# Substitutions in a minibinder against a bacterial plasmid stabilization protein

Our target is a bacterial plasmid stabilization protein: MPVYTVLWEKGTKHDLKTLGRKAAEHIREAVETKLAHDPRQGKQLQGDFKPPLWSYRTGVYRVIYTITDSELVIWVVRVGHRKEVYRKL

We start from this minibinder: SLRERRLELHMNFQLVIDDIVDELAALGNIEAVKKLEKKAAGRSLGSRKKAIKKVEKIVEKVGDKELKELFKDLKKIQKAIAKVEAKEAKAAQ

Co-folded model of the target and the binder:
């Protein structure tokens, strides 16, 4: 079974730093050890996004990402506390 | 950019819908889950208005505190989307 390469968009590196060291370590570990091995275990967001957007929850955190099967890549586009990702706007 | 802001807000709208669906499922209200997911399938203004109206009716009937808070989040995001869409329409003139 292929393992996907995890790429982090520029804004998500900032998000991880803002969340703190323990949160960042938890999120990175969950994404790289679980999500990268089974990218579709998350939930695809409704709204007909192109490319499709996915949501993965780990602990109190939420990871938003896209999947590119042809290159075996996951692009992480947002991370944060579960509800804070949409309340800081 | 304005386009990036609009896409982010649409993503946030659907994240709130997701949390509402999860709360309804936790309450055992699977029929409400099915109806809401049908209404929230798209990103058009019409789709968003239908989804908001459906959530409003659900909250009135169920009365759950968490659903009430999520409904407030949904309305705030819709208002933000409307502002961005108005700016885009004006810029296209």
């Amino acid at each position: 079974m292929p393992v996907y390469t995890v790429l982090w968009e520029k804004g998500t590196k900032h998000d991880l730093k803002t969340l703190g060291r323990k949160a960042a370590e938890h999120i990175r570990e969950a994404v790289e050890t679980k999500l990268a091995h089974d990218p579709r275990q998350g939930k695809q967001l409704q709204g007909d996004f192109k490319p499709p957007l996915w949501s993965y929850r780990t602990g109190v955190y939420r990871v938003i990402y896209t999947i590119t099967d042809s290159e075996l890549v996951i692009w992480v586009v947002r991370v944060g506390h579960r509800k804070e990702v949409y309340r800081k706007l | 950019s304005l386009r990036e802001r609009r896409l982010e807000l649409h993503m946030n709208f659907q994240l709130v819908i997701d949390d509402i669906v999860d709360e309804l499922a936790a309450l055992g209200n699977i029929e409400a889950v099915k109806k809401l997911e049908k209404k929230a399938a798209g990103r058009s203004l019409g789709s968003r208005k239908k989804a908001i109206k459906k959530v409003e009716k659900i909250v009135e009937k169920v009365g759950d505190k968490e659903l009430k808070e999520l409904f407030k989040d949904l309305k705030k995001i819709q208002k933000a989307i409307a502002k961005v869409e108005a700016k885009e329409a004006k810029a296209a003139q």

Every structure and binding outcome here is a computational prediction, and none has been measured.

## Glu8 to Phe, His10 to Met, Glu37 to Lys

Our first candidate is a probable wash for binding. The binder gives up Glu8's salt bridge to target Arg78, His10's packing against target Phe49 and Glu37's backbone hydrogen bond to target Gln46, so none seems essential. The starting design remains the template, our best so far.

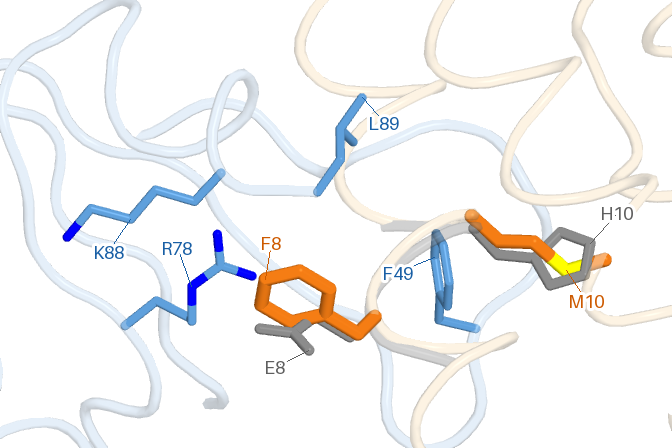
Glu8 to Phe and His10 to Met appear near target Arg78 and Phe49, with old side chains gray, new ones orange and target residues blue. Here and below, any dashes link polar atoms that lie close in one sampled model; the text goes by what most predictions agree on, which may be fewer bonds.

## Met11 to Tyr, Asn12 to Trp, Asp22 to Tyr

We flag this candidate as probably far looser than the template. In the template, Met11 nestles against target Phe49, Leu53 and Arg78, Asn12 hydrogen-bonds to that arginine, and Asp22 pairs with target Arg57. The candidate cannot be placed reliably, perhaps because the aromatic rings crowd this face.

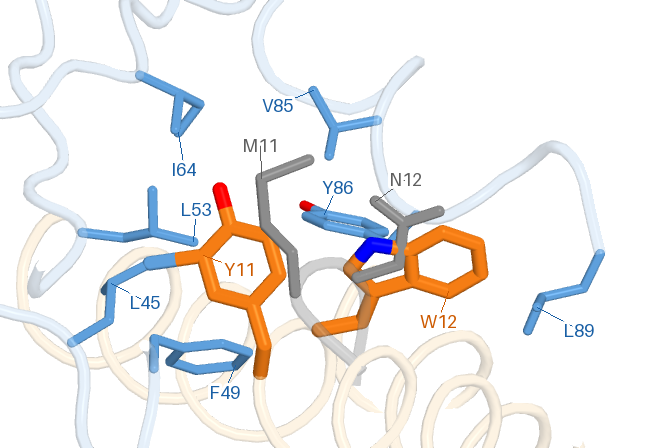
Met11 to Tyr and Asn12 to Trp are shown with target Phe49, Leu53 and Tyr86.

## Glu8 to Ala, Leu15 to Phe, Ala41 to Glu

With these substitutions in place, predicted binding falls sharply, and no dependable complex emerges. Binder Leu15 normally sits among target Leu45, Arg62, Ile64 and Tyr86, where a ring may fit poorly. We cannot separate that from removing Glu8's charge or changing Ala41, whose backbone bonds to target Gly47.

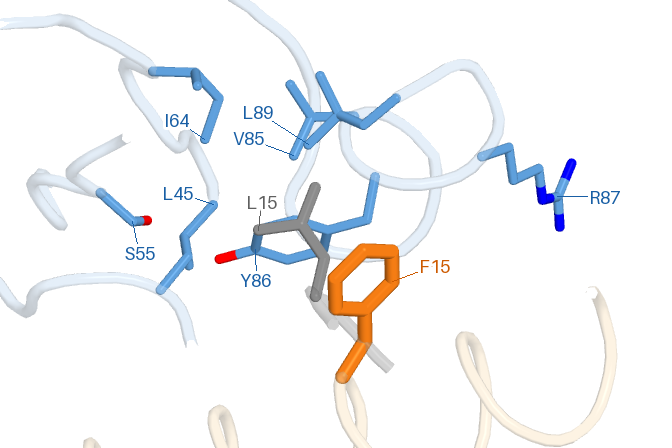
Leu15 to Phe is shown with target Leu45, Ile64 and Tyr86.

## Asn12 to Ile, Leu15 to Trp, Arg43 to Phe

Scoring this candidate suggests much poorer binding, with its placement uncertain. Tryptophan may overfill Leu15's site, while the other new side chains cannot offer hydrogen bonds like those from Asn12 to target Arg78 and Arg43 to target Gly47.

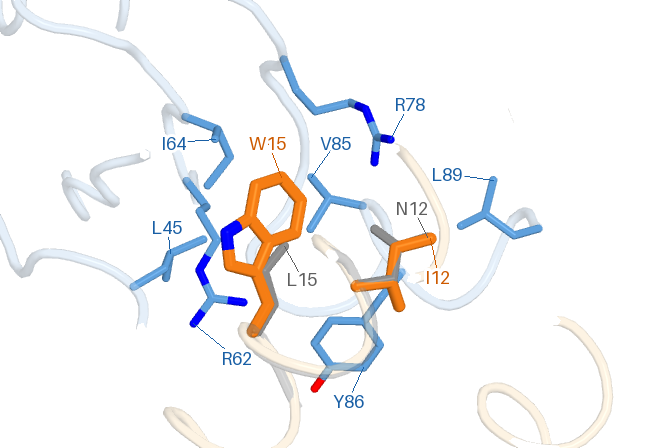
Leu15 to Trp and Asn12 to Ile are overlaid on the template's pose near target Arg78 and Tyr86.

## Leu15 to Ile, Arg43 to Asn, Glu66 to Tyr

Our model estimates that these substitutions greatly diminish binding. Isoleucine branches closer to the backbone than leucine, asparagine shortens the loop side chain that reaches target Gly47, and tyrosine cannot keep Glu66's salt bridge to target Lys83. Without a trustworthy structure, the cause stays open.

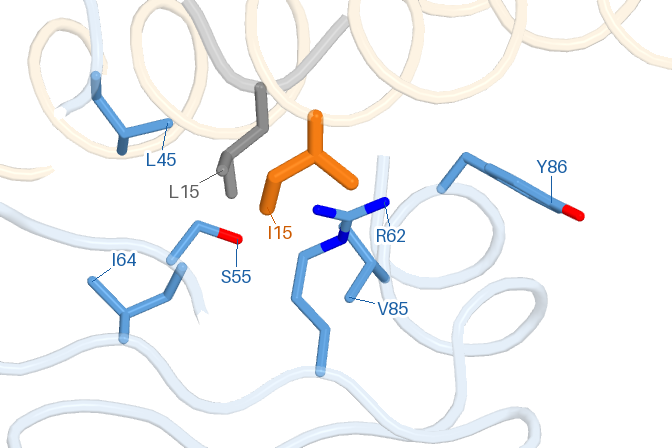
Leu15 to Ile is shown with target Leu45, Ile64 and Tyr86.

## Gln14 to Pro, Asp18 to Arg, Leu70 to Met

Given these substitutions, we expect binding to fall far short of the template's, and no convincing arrangement appears. Proline may distort the first helix where Gln14 meets target Gln46, Gly47 and Phe49. Arg18 may repel target Lys43, formerly Asp18's partner. Leu70 has little contact to lose.

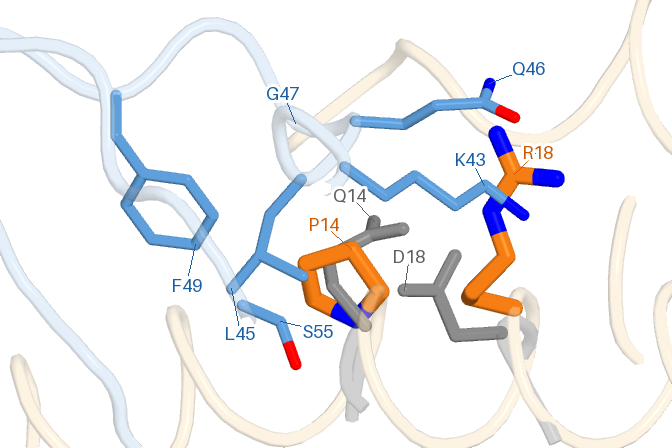
Asp18 to Arg and Gln14 to Pro are overlaid on the template's pose near target Lys43 and Gln46.

## Val16 to Ala, Arg43 to Glu, Ser47 to Asp

This set is a probable impairment. Ala16 still touches target Tyr86, and binder position 47 makes no lasting contact. Glu43 hydrogen-bonds to the backbone of target Gly47 and Asp48, but binder positions 10, 14 and 43 all lose their packing against target Phe49, a plausible cost.

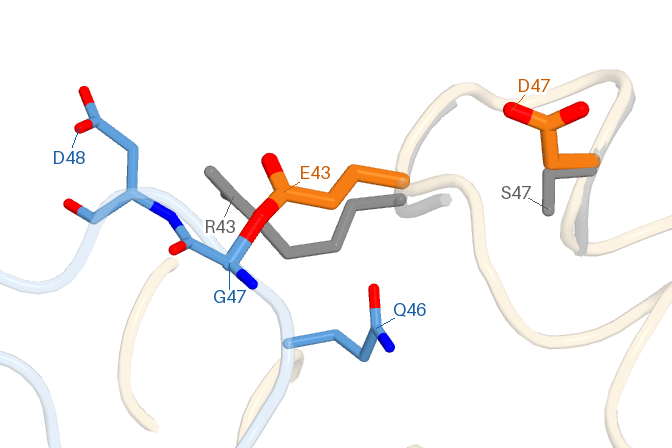
Arg43 to Glu and Ser47 to Asp appear with target Gly47 and Asp48, the old binder overlaid on the new pose.

## Arg5 to Phe, Glu8 to Gly, Leu15 to Val

This candidate is probably indistinguishable from the template, which we keep. Val15 loses target Ile64 but retains Leu45, Arg62 and Tyr86, so a smaller aliphatic side chain seems tolerable here. Position 5 only grazes target Leu89 either way, and Glu8's salt bridge again looks dispensable.

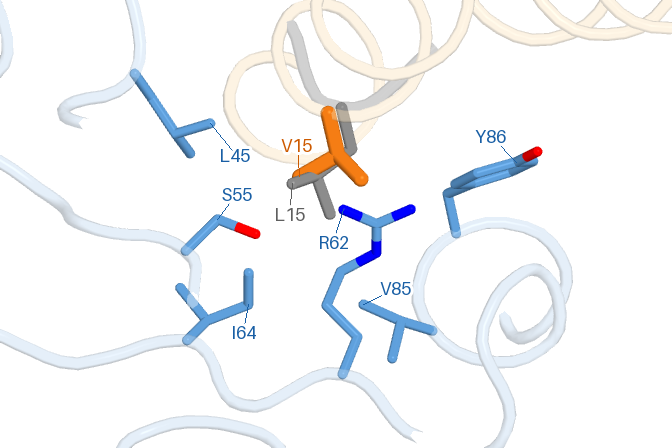
Leu15 to Val is shown with target Leu45, Arg62, Ile64 and Tyr86.

## Asp18 to Leu, Asp22 to Glu, Arg43 to Gln

With these in place, predicted binding rises. Where Asp22 pairs only with target Arg57, the longer Glu22 also reaches Arg62 and Arg82, although binder Asp19 lets go of Arg57. Leu18 rests against target Lys43 without the old salt bridge, and Gln43 keeps the hydrogen bond to target Gly47.

Glutamate's reach into the arginine cluster is an attractive explanation, but we cannot credit it alone. All three substitutions enter the template.

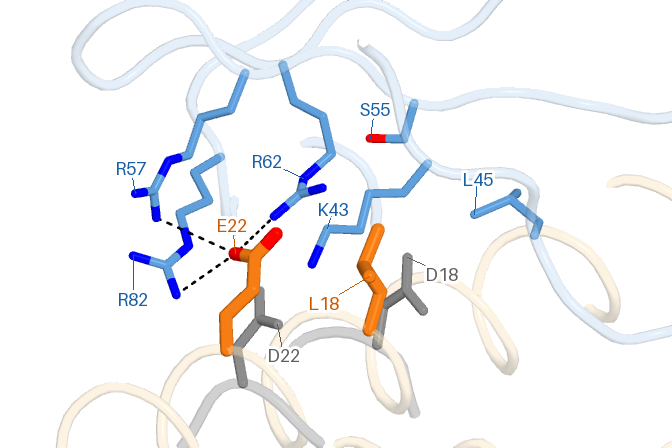
Asp22 to Glu and Asp18 to Leu are shown with target Lys43, Arg57, Arg62 and Arg82.

## Leu7 to Arg, Glu8 to Asp, Leu15 to Phe

Scoring suggests much poorer binding than the new template's. Phe15 adds contacts with target Arg62 and Val85, yet binder positions 8 and 11 lose their hold on target Arg78, and Gln14 leaves target Gly47. Position 7 stays marginal. The ring may gain its contacts at its neighbors' expense.

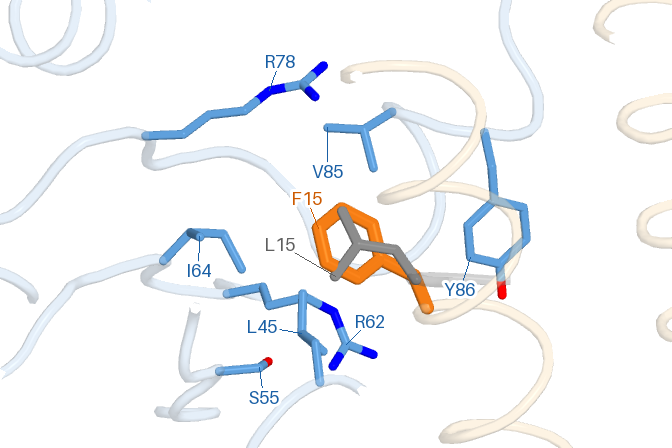
Leu15 to Phe is shown with target Arg62, Ile64, Val85 and Tyr86.

## Glu22 to Pro, Lys39 to Asp, Glu69 to Ile

Our model estimates a large loss of binding. Pro22 forfeits the salt bridges to target Arg57, Arg62 and Arg82, and it lacks the backbone hydrogen that helps hold a helix together. Positions 39 and 69 hardly engage the target, making proline the leading suspect.

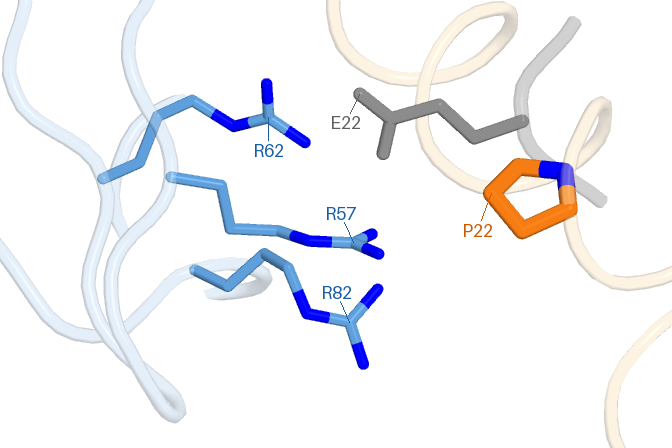
Glu22 to Pro is shown with target Arg57, Arg62 and Arg82.

## His10 to Gln, Val16 to Ala, Val21 to Gln

Given these substitutions, the candidate is expected to surpass the template in binding. Gln10 and Ala16 preserve packing against target Phe49 and Tyr86 respectively, while Gln21 just brushes target Gln46. Elsewhere, Leu18 gains packing with target Arg62 and Glu66 with target Lys83, while Gln43 loses its hydrogen bond. These small shifts do not clearly explain the gain. We carry all three substitutions forward.

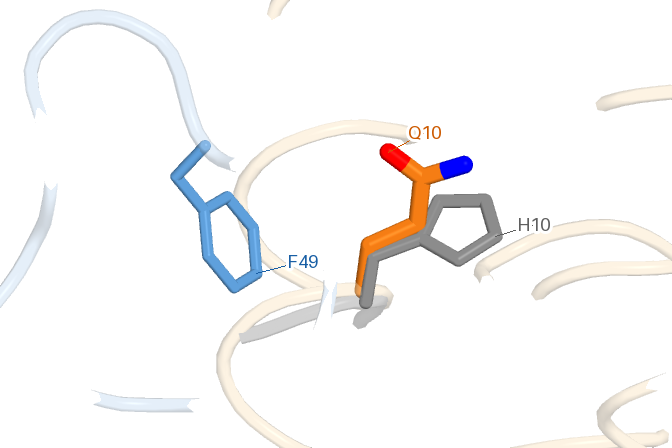
His10 to Gln is shown with target Phe49.

## Leu7 to Val, Ala16 to Ser, Gln43 to Tyr

Here we have a probable impairment, and a large one. Tyr43 gains hydrogen bonds to the backbone of target Gly47 and Phe49, but Gln10 loses that phenylalanine and Met11 loses target Arg78. Ser16 still meets target Tyr86, and Val7 stays peripheral. New loop contacts may not repay lost helix packing.

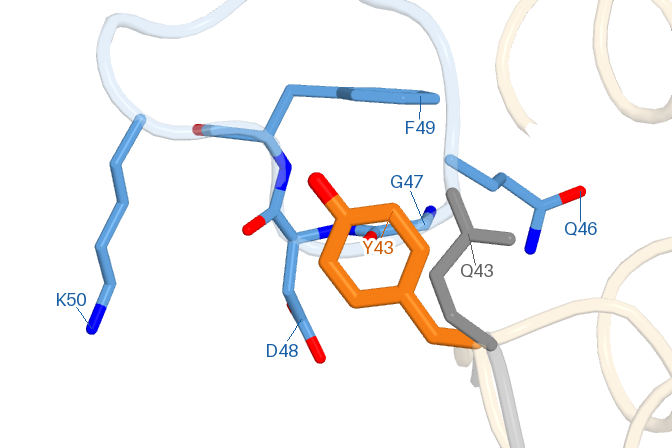
Gln43 to Tyr is shown with target Gly47, Asp48 and Phe49.

## Glu8 to Ala, Glu37 to Leu, Glu66 to Ala

We flag this one as probably looser than the template. Leu37 keeps the backbone hydrogen bond to target Gln46, but the alanines remove salt bridges to target Arg78 and Lys83. Since some earlier candidates tolerate losing Glu8, suspicion leans toward position 66.

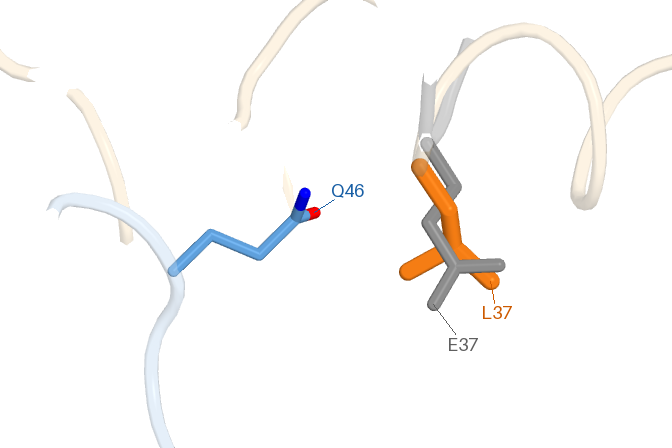
Glu37 to Leu is shown with target Gln46.

## Leu18 to Asp, Glu22 to Asp, Ile30 to Glu

With these in place, modelled binding falls. Asp18 forms salt bridges to target Lys43, Arg57 and Arg62, while binder Asp22 retains only Arg57. Position 30 makes no steady contact. Added charge pairs apparently guarantee nothing, perhaps because charged groups must shed water to form them.

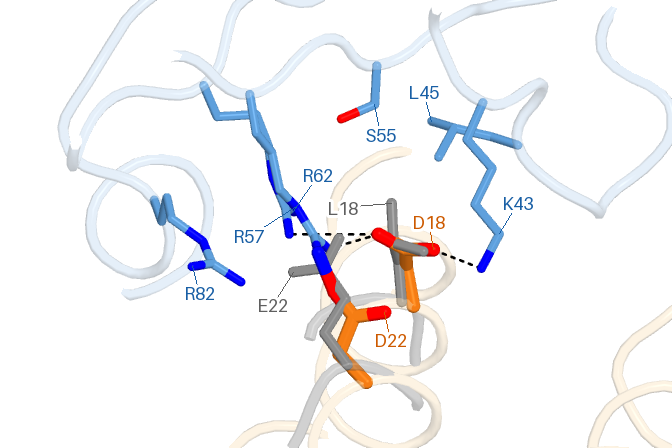
Leu18 to Asp and Glu22 to Asp are shown with target Lys43, Arg57, Arg62 and Arg82.

## Leu7 to Ala, Glu22 to Lys, Ala80 to Asn

Scoring this set suggests far poorer binding, with no reliable placement. Lys22 brings positive charge to a position facing the target's arginine cluster, so repulsion is a reasonable inference. Leu7 and Ala80 have little or no target contact in the template.

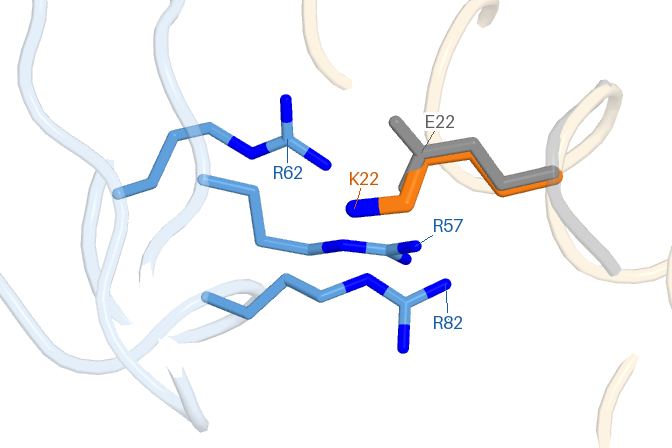
Glu22 to Lys is overlaid on the template's pose near target Arg57, Arg62 and Arg82.

## Glu8 to Leu, Glu22 to Asp, Val62 to Thr

Our model estimates that these substitutions diminish binding. Asp22 pairs with target Lys43 and Arg57 but misses Arg62 and Arg82, again suggesting that length matters. Target Arg78 also loses its salt bridge from Glu8 and hydrogen bond from Asn12. Binder Thr62 stays off the interface.

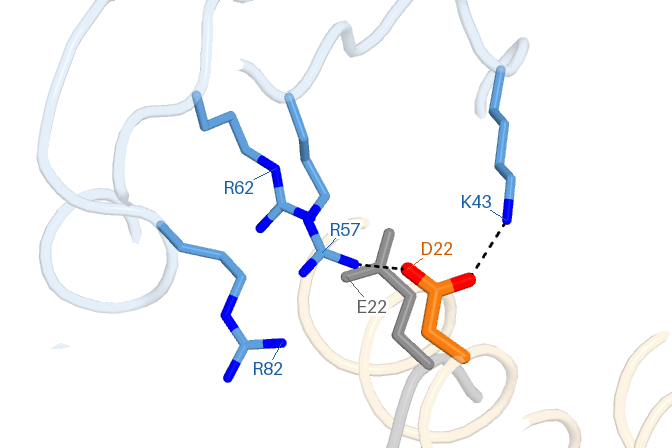
Glu22 to Asp is shown with target Lys43, Arg57, Arg62 and Arg82.

## Gln10 to Val, Leu15 to Val, Asp19 to Trp

Given this set, we expect binding to fall short of the template's. Trp19 lies against the target's arginines but sacrifices Asp19's salt bridges to Arg62 and Arg82 and its hydrogen bond to target Tyr86. Val15 also loses that tyrosine, while Val10 keeps target Phe49. Bulk seems a poor replacement for this polar network.

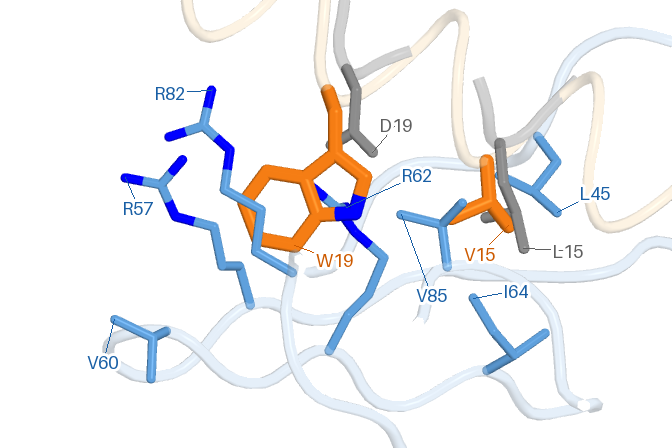
Asp19 to Trp and Leu15 to Val are shown with target Leu45, Arg62, Ile64 and Arg82.

## Leu15 to Asp, Ala16 to Ser, Ile17 to Val

The probable effect is a severe impairment. The binder shifts to a different pose, where Asp15 merely skims target Arg82 and neither Ser16 nor Val17 holds a steady contact. The cost of burying a charge against target Leu45 and Ile64 may drive the move.

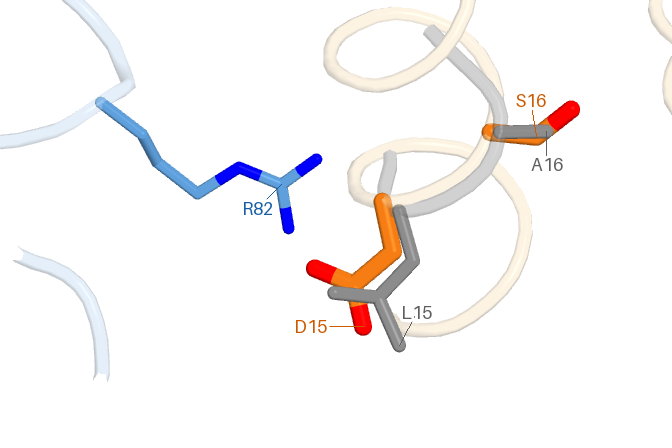
Leu15 to Asp and Ala16 to Ser appear with target Arg82, the old binder overlaid on the new pose.

## What this target wants from a binder

Our best design combines His10 to Gln, Val16 to Ala, Asp18 to Leu, Val21 to Gln, Asp22 to Glu and Arg43 to Gln. It is predicted to bind far better than the start, with a confidently modelled interface.

Here is its sequence: SLRERRLELQMNFQLAILDIQEELAALGNIEAVKKLEKKAAGQSLGSRKKAIKKVEKIVEKVGDKELKELFKDLKKIQKAIAKVEAKEAKAAQ

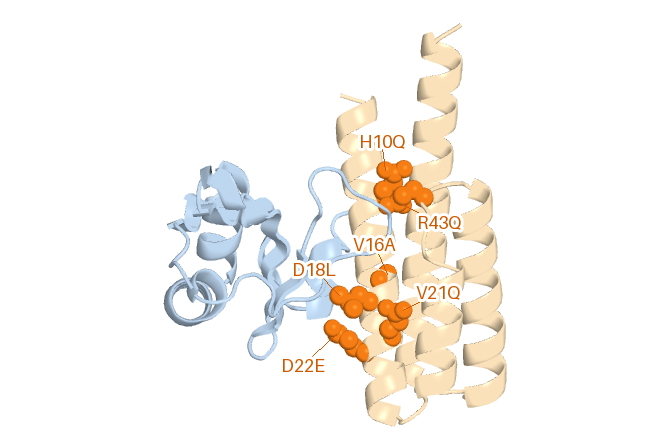
The final complex shows the target in pale blue, the binder in pale orange and the changed side chains as orange spheres.

The predictions favor an interface carried by the binder's first helix, though every candidate bundles substitutions, so individual preferences remain inferences. Its hydrophobic center uses Met11 against target Phe49, Leu53 and Arg78, and a modest aliphatic residue, such as Leu15, against target Leu45, Ile64 and Tyr86. Alanine suffices at position 16, and leucine suits 18.

They also favor acids facing the target's arginine cluster: aspartate at 19 and the longer glutamate at 22. Support comes from Asn12 bonding to target Arg78, Gln10 and Gln14 covering target Phe49, and Glu66 and Asp73 pairing with target Lys83 and Arg87.

They discourage aromatic rings or charge at 15, a bulky replacement for Asp19, a shorter or positive side chain at 22, and proline in the first helix. Finally, we should be wary of any new contact that costs this helix its packing.